# Mutating a minibinder against BLOC-1-related complex subunit 7

The target is BLOC-1-related complex subunit 7 from Mandibulata, possibly a single domain of it.

Target sequence: MVVSASGASARNLFVESKLRLAERIQFNVNSAGSVARQIIRGSKSNDVLMHTARNFALQEYALENSETNLKRMASLATHLHVQMEALQK

Starting binder sequence: PDEELLQQQKELLEILEEIMENYANDEEIVALVSRIYTVIKVQADEFQAYIDIDKEMNEEDDENQ

Here is the predicted structure of the unmutated complex.
């Protein structure tokens, strides 16, 4: 059994998680920006507004764990800090 | 690219706030925009936390020279 360095594995998981969030953010920024522009220009299409409302409502349910994710990130930062201090010994 | 994306989220949140103020009498627009605002705000807070943690990890690496 090969024992891998837990610090390096935790960093890789952190980076992957950040990249996945960034992809979701980019999609949402583009979609919300399009709707905002349509509203400001007075070009609101009822079909686009309804599609966007449904999409963000579904995402709202997916974000129900956002507080938990923030707690996980704080815990990860604490674990990495402790691991780095231990390596300095 | 991380801070550029976070800035885009912040600018979008400002625009959405202005729309909710300027269109306060349009219940359909306010309902839609407030829902979008909630999702973007939660994601921005989460992304800021990732950026802060990423910065802390780089600072600790520098201290371990």
């Amino acid at each position: 059994m090969v024992v891998s360095a837990s610090g390096a594995s935790a960093r890789n998981l952190f980076v992957e998680s950040k990249l996945r969030l960034a992809e979701r953010i980019q999609f949402n920024v583009n979609s919300a920006g399009s709707v905002a522009r349509q509203i400001i220009r007075g070009s609101k299409s009822n079909d686009v507004l309804m599609h966007t409302a449904r999409n963000f409502a579904l995402q709202e349910y997916a974000l129900e764990n956002s507080e938990t994710n923030l707690k996980r990130m704080a815990s990860l930062a604490t674990h990495l800090h402790v691991q780095m201090e231990a390596l300095q010994k | 690219p991380d801070e550029e994306l976070l800035q885009q989220q912040k600018e979008l949140l400002e625009i959405l706030e202005e729309i909710m103020e300027n269109y306060a009498n349009d219940e359909e627009i306010v309902a839609l925009v407030s829902r979008i605002y909630t999702v973007i705000k939660v994601q921005a807070d989460e992304f800021q936390a990732y950026i802060d943690i990423d910065k802390e990890m780089n600072e600790e690496d520098d201290e371990n020279q």

All structures and outcomes here are computed, and none has been measured.

## A49V

What does a slightly larger side chain do in the binder's second helix? A49V scores level with the starting design, which remains the baseline, the best design so far. Alanine only grazes target L70 and M73, while valine rests against L70. Binder V39 and M57 each lose a contact, perhaps offsetting that gain.

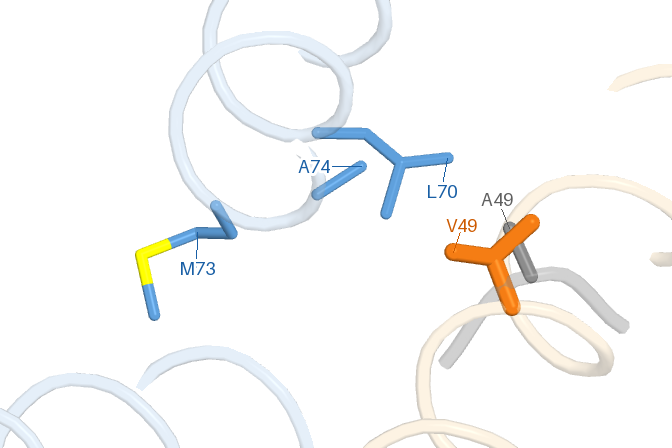
A49V beside target L70, M73 and A74, with the old side chain gray, the new one orange and target residues blue. In every panel, a dashed line is a polar contact in that particular model; the text goes by what most predictions agree on, which may be fewer bonds.

## V33Y/D54M

How does the second helix take a tyrosine and a methionine? V33Y/D54M scores far below the baseline. The tyrosine reaches target L49 and A53 and hydrogen-bonds to the L49 backbone, but the binder's Y23 hydrogen bond and D26 salt bridge disappear. Methionine, being uncharged, also gives up the salt bridge from binder D54 to target K18. Either mutation could be responsible.

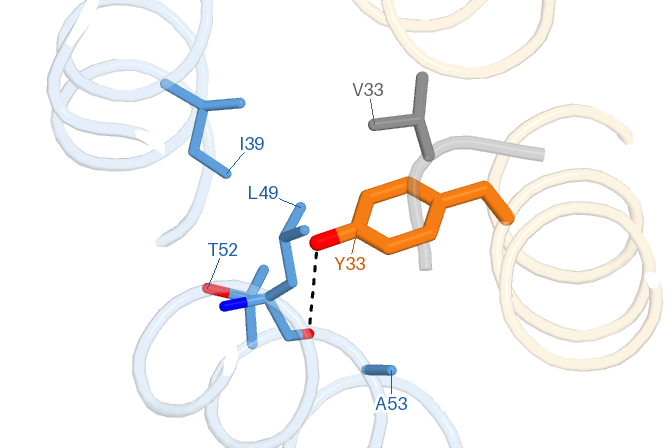
V33Y with target I39, L49, T52 and A53.

## V42Q/E60K

What follows from a polar residue in the second helix and a reversed charge in the tail? V42Q/E60K ties with the baseline and is not kept. Glutamine lies against target L63 as valine did. Lysine loses the contacts of binder E60 with target H81 and M84, including a hydrogen bond, which suggests they contribute little.

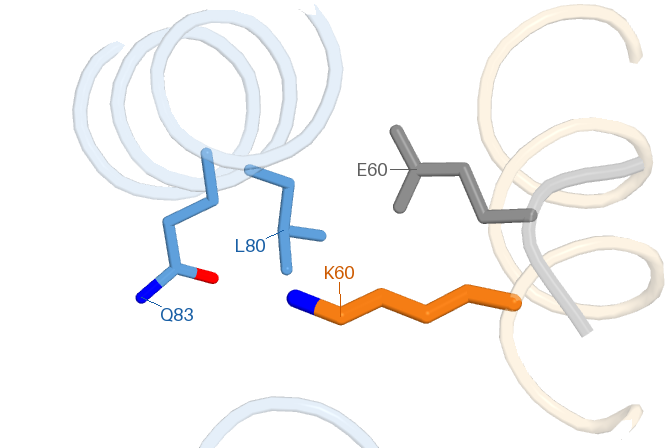
E60K near target L80 and Q83, with the old binder overlaid on the new pose.

## E56M

Does it matter if a glutamate late in the second helix becomes methionine? E56M scores above the baseline and replaces it. Glutamate hardly reaches target A77, whereas methionine settles against it, and a flexible nonpolar chain probably suits that small hydrophobic surface better than a charge. A few contacts fade elsewhere, but binder A49 and Y50 now meet target L70, and binder E46 meets target S66.

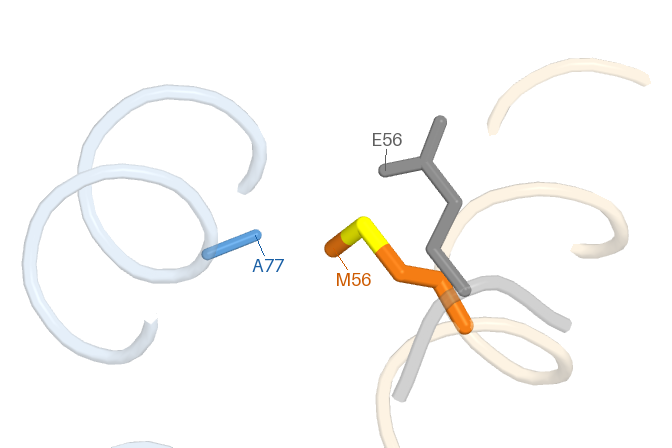
E56M beside target A77.

## D61P/Q65N

Can two mutations in the binder's tail make a difference? With D61P/Q65N the design scores above the baseline, and both carry forward. Proline gives up the salt bridge from binder D61 to target R11 and only brushes target Q88. Neither residue at position 65 has a lasting contact. The contacts do not explain the gain, though proline may restrain a floppy tail.

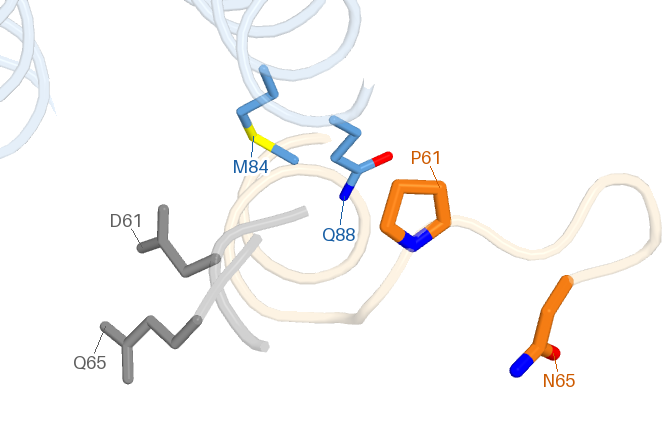
D61P/Q65N near target M84 and Q88, with the old binder overlaid on the new pose.

## I29V

What is one methyl group worth early in the second helix? I29V scores on a par with the baseline, so isoleucine stays. Both side chains lie against target I39 and K44, and the shorter one seems to cover that patch adequately.

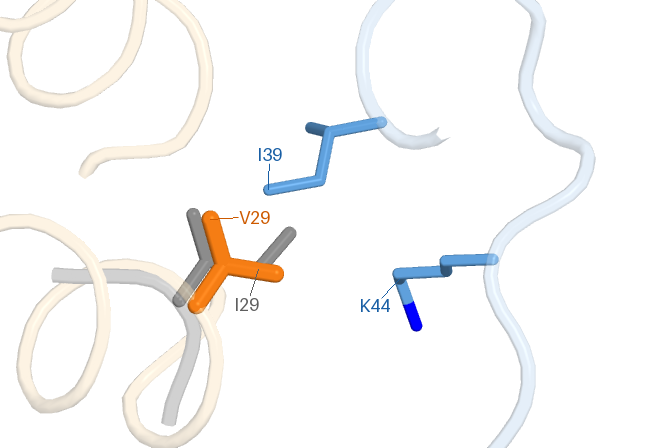
I29V with target I39 and K44.

## A49V

How does A49V fare on the present baseline? This time it scores far below. Binder A49 now already contacts target L70, and valine shifts to target M73 instead. Binder E46 loses its hydrogen bond to target S66, and binder F47 its contact with target K18. The mutations kept since the first attempt may have left less room here, so a substitution's effect depends on its background.

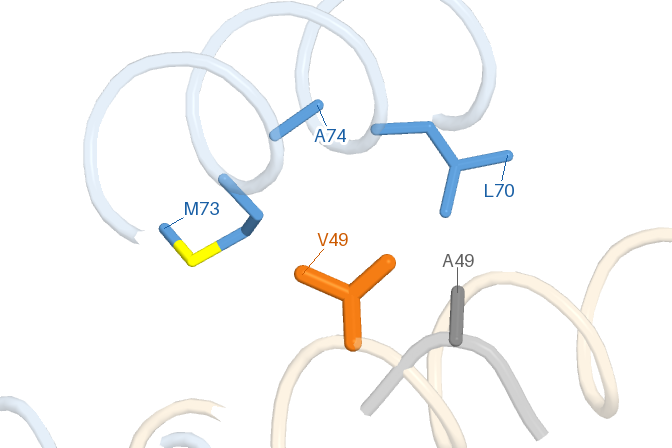
A49V among target L70, M73 and A74.

## Q9E/I15F

What happens when the first helix gains a charge and an aromatic ring? The Q9E/I15F design scores well below the baseline. Glutamate keeps glutamine's contact with target I25, and phenylalanine presses on target A36 and I40, which isoleucine scarcely reached. Farther away, binder M57 leaves target A77. A charge beside a hydrophobic residue could be costly, as could the ring's bulk.

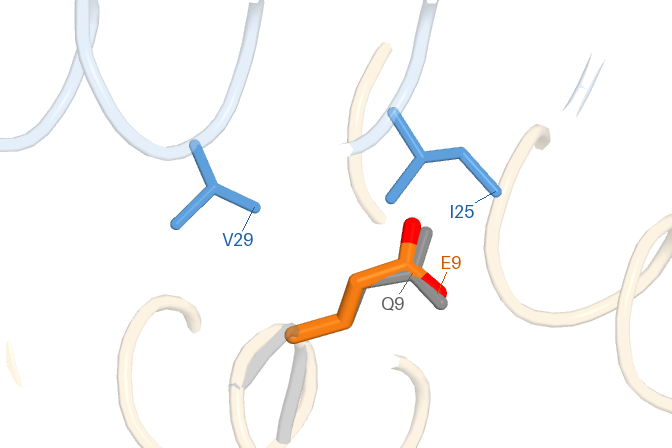
Q9E near target I25 and V29, with the old binder overlaid on the new pose.

## I53L/D62P

What comes of leucine in the second helix and another proline in the tail? I53L/D62P scores above the baseline and takes its place. Leucine keeps isoleucine's contacts with target F14 and A74 and adds A77, while binder M56 gains a backbone hydrogen bond to target H81. Position 62 has no stable contact before or after. Leucine's shape may fit better, but the proline could also be helping.

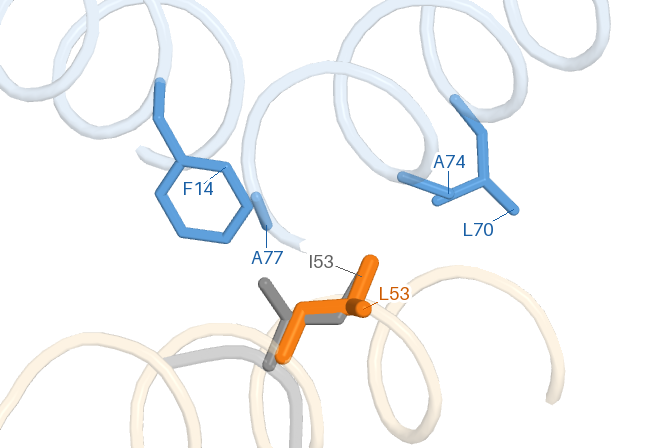
I53L with target F14, L70, A74 and A77.

## L53V/D54E

Suppose one side chain shrinks and its neighbour lengthens? L53V/D54E scores far below the baseline. Valine keeps target F14 but trades A74 and A77 for M73 and L76, and binder A49 and Y50 both lose target L70. Glutamate preserves the salt bridge to target K18, so that charge pair is not enough to protect the design. Disturbed hydrophobic packing is a plausible cause.

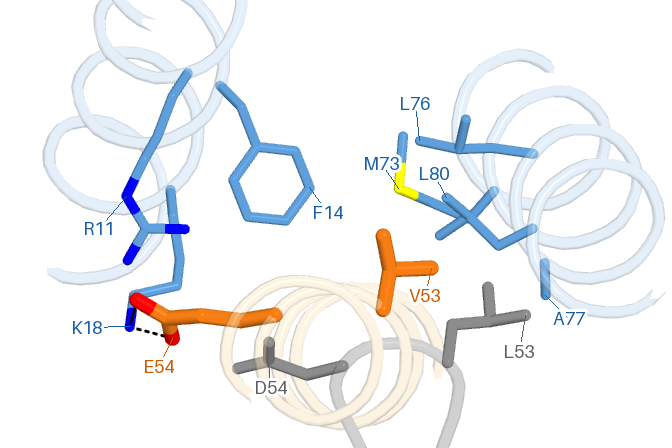
L53V/D54E with target R11, F14, K18, M73, L76, A77 and L80.

## I36F/M56I

How do a ring and a branched side chain fare in the second helix? Together, I36F/M56I score a long way below the baseline. Phenylalanine adds target V35, T52 and A53 to isoleucine's A32 and F56, while binder L32 loses T52. At position 56, isoleucine keeps target H81 but loses A77. Crowding by the ring or the shorter reach at 56 may outweigh the added contacts.

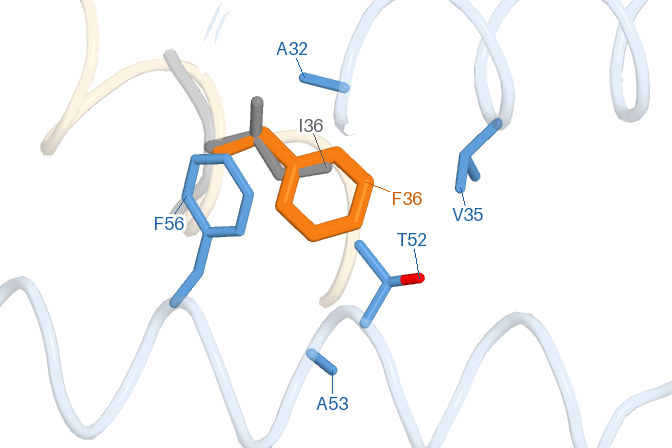
I36F with target A32, V35, T52, A53 and F56.

## Q8W/R35I

What if each helix swaps a polar residue for a hydrophobic one? Q8W/R35I scores below the baseline. Tryptophan leans on target V29, which glutamine only skimmed. Isoleucine retains arginine's contacts with target F56 and A57 but cannot form its salt bridge to target E60. Arginine offers both a nonpolar stem and a charged tip, so its loss may be the cost, though tryptophan could share the blame.

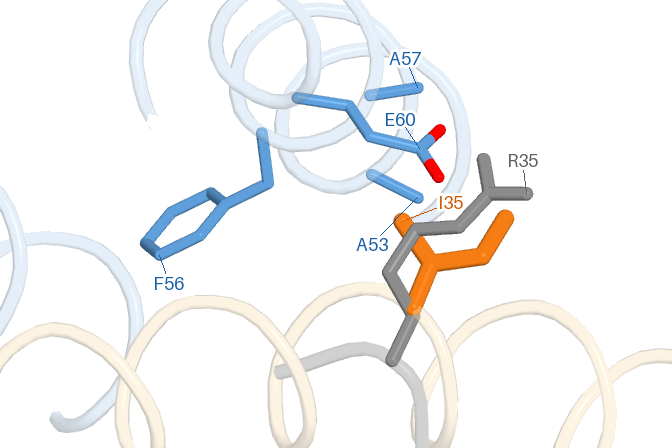
R35I with target A53, F56, A57 and E60.

## L12F/I51K

What do phenylalanine in the first helix and lysine in the second bring? The pair L12F/I51K scores below the baseline. The ring adds target G33 to leucine's V29 and A32, while binder L5 loses target Q26. Binder I51 had no regular partner, and lysine comes just within reach of target K18. The ring may nudge the helix, or the like charges may repel.

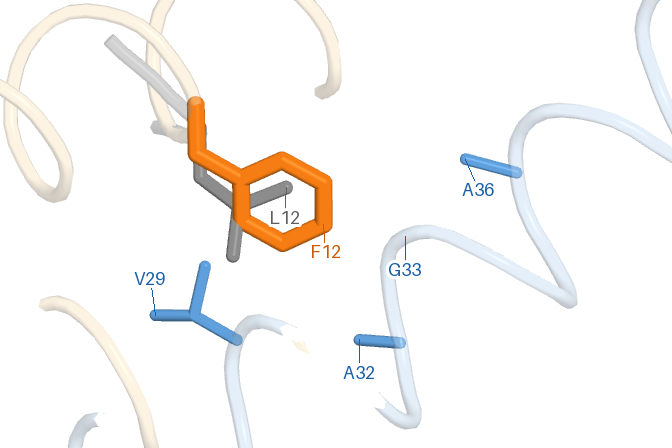
L12F with target V29, A32, G33 and A36.

## L16G/M57P

What happens with glycine in the first helix and proline near the end of the second? L16G/M57P scores far below the baseline. Binder L16 had only slight contact with target A36, and glycine has none. Proline loses methionine's hold on target F14 and A77, and binder E46 and A49 lose contacts too. Both new residues tend to destabilize helices, so the fold itself may suffer.

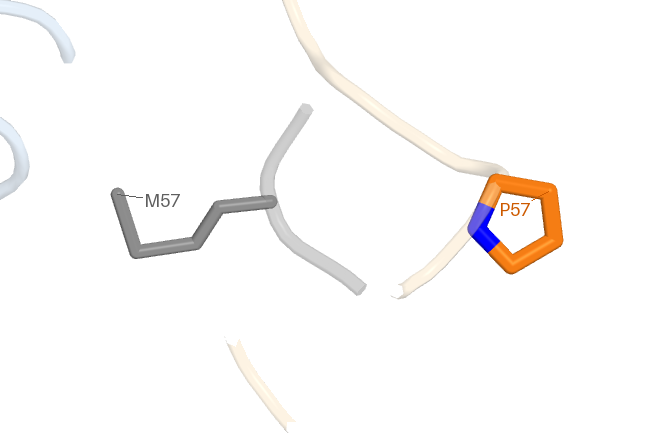
M57P, with the old binder overlaid on the new pose and no target residue close enough to draw.

## Y50F

How much does one hydroxyl group in the second helix matter? Y50F scores far below the baseline. Phenylalanine touches the same target residues as tyrosine (F14, S17, K18, L21, L70 and M73) but cannot hydrogen-bond to S17. Binder M56 also loses its backbone hydrogen bond to target H81. Since this mutation stands alone, it is good evidence that the hydroxyl matters to predicted binding, probably by fixing the ring in place.

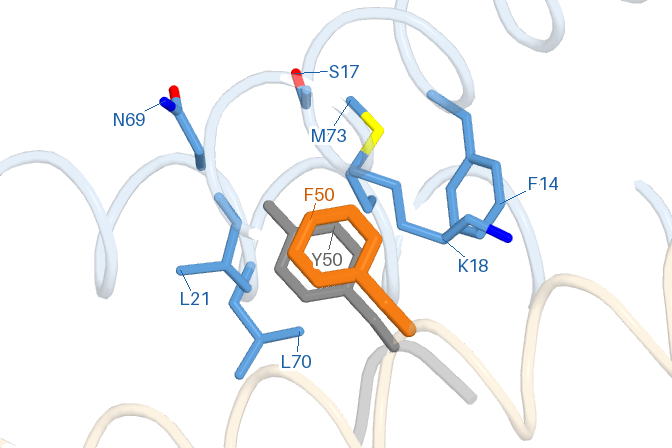
Y50F among target F14, S17, K18, L21, N69, L70 and M73.

## I15N/D54M

What if the first helix becomes more polar and the second less so? I15N/D54M also scores far below the baseline. Asparagine loses isoleucine's faint contacts with target A36 and I40. Methionine lies against target F14, V15 and K18 but forfeits the K18 salt bridge, and binder M57 leaves target A77. Every design that replaces binder D54 fares badly, hinting that aspartate suits the site, although each carries a second mutation.

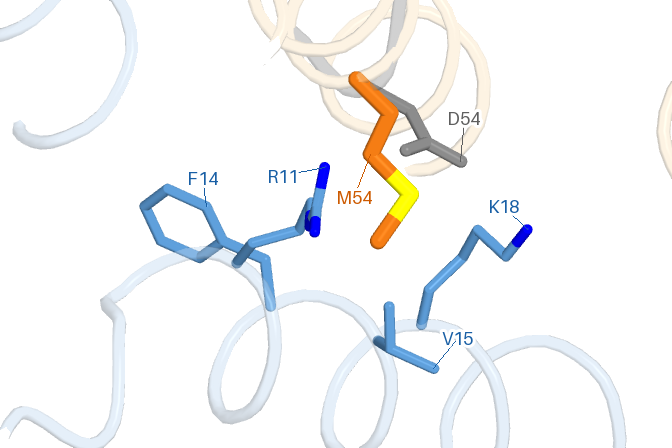
D54M with target R11, F14, V15 and K18, the old binder overlaid on the new pose.

## L32V/M57D

What do a smaller residue and a new acid do at opposite ends of the second helix? L32V/M57D scores much below the baseline. Valine keeps target L49 and A53 but loses T52. Aspartate exchanges methionine's contacts with target F14 and A77 for a salt bridge to R11, and binder Y50 loses its hydrogen bond to target S17. The new charge pair apparently cannot make up for these losses.

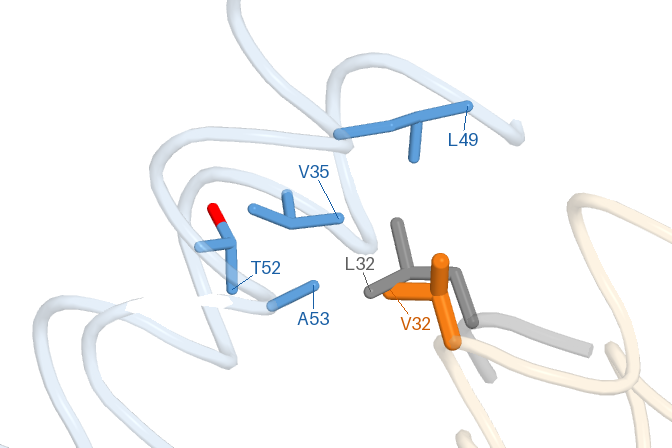
L32V with target V35, L49, T52 and A53.

## I15Y/V39I

How does the binder respond to a larger side chain in each helix? I15Y/V39I scores below the baseline. Tyrosine makes fuller contact with target A36 and I40, while the new isoleucine meets target F56, Q59 and E60 just as valine did. Binder R35 loses target F56 and binder I36 loses target A32, so the added bulk may displace neighbouring side chains.

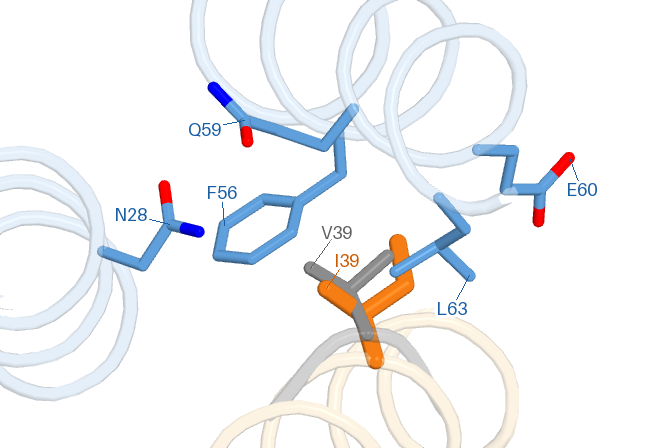
V39I with target N28, F56, Q59, E60 and L63.

## The final design

The best design is the one reached with I53L/D62P, which carries I53L/E56M/D61P/D62P/Q65N in all. It scores far above the starting design, and its interface is predicted with confidence.

Final binder sequence: PDEELLQQQKELLEILEEIMENYANDEEIVALVSRIYTVIKVQADEFQAYIDLDKMMNEEPPENN

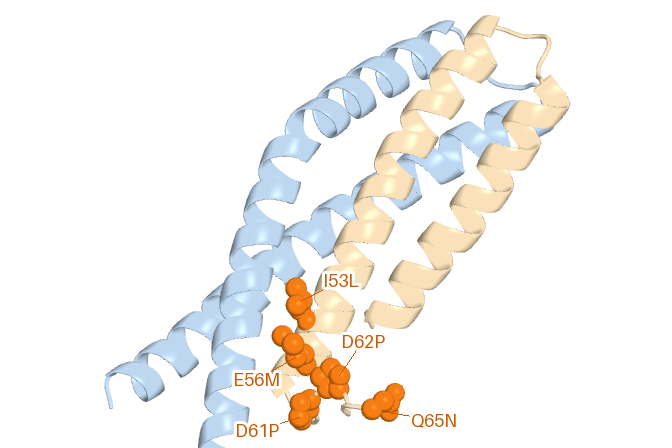
The final complex, with the target pale blue, the binder pale orange and side chains that differ from the start as orange spheres.

## What this target wants

The predictions favor two helices laid along the target's largely hydrophobic surface. On the binder's first helix, L5, L12 and I19 cover the target from A22 to I40. On the second, L32, I36 and V39 provide aliphatic packing around target A53 and F56, and F47 covers target L21 and I25. Leucine at 53 and methionines at 56 and 57 gather around target F14 and A77, with the methionine at 56 the only gain shown in isolation.

Among polar groups, the clearest preference is for tyrosine at binder position 50, hydrogen-bonded to target S17. With less certainty, the predictions favor binder D54 opposite target K18 and binder R35 opposite target E60. Binder position 49 is best left as alanine, whereas 29 accepts valine and the tail accommodates prolines at 61 and 62.

The predictions disfavor designs with new aromatic rings at binder positions 8, 12, 15, 33 or 36, valine at 32 or 53, glycine at 16, or proline or aspartate at 57, though all of these come paired with other mutations. Extra contacts alone are a poor guide, and the favored designs keep the hydrophobic packing and the Y50 hydroxyl together.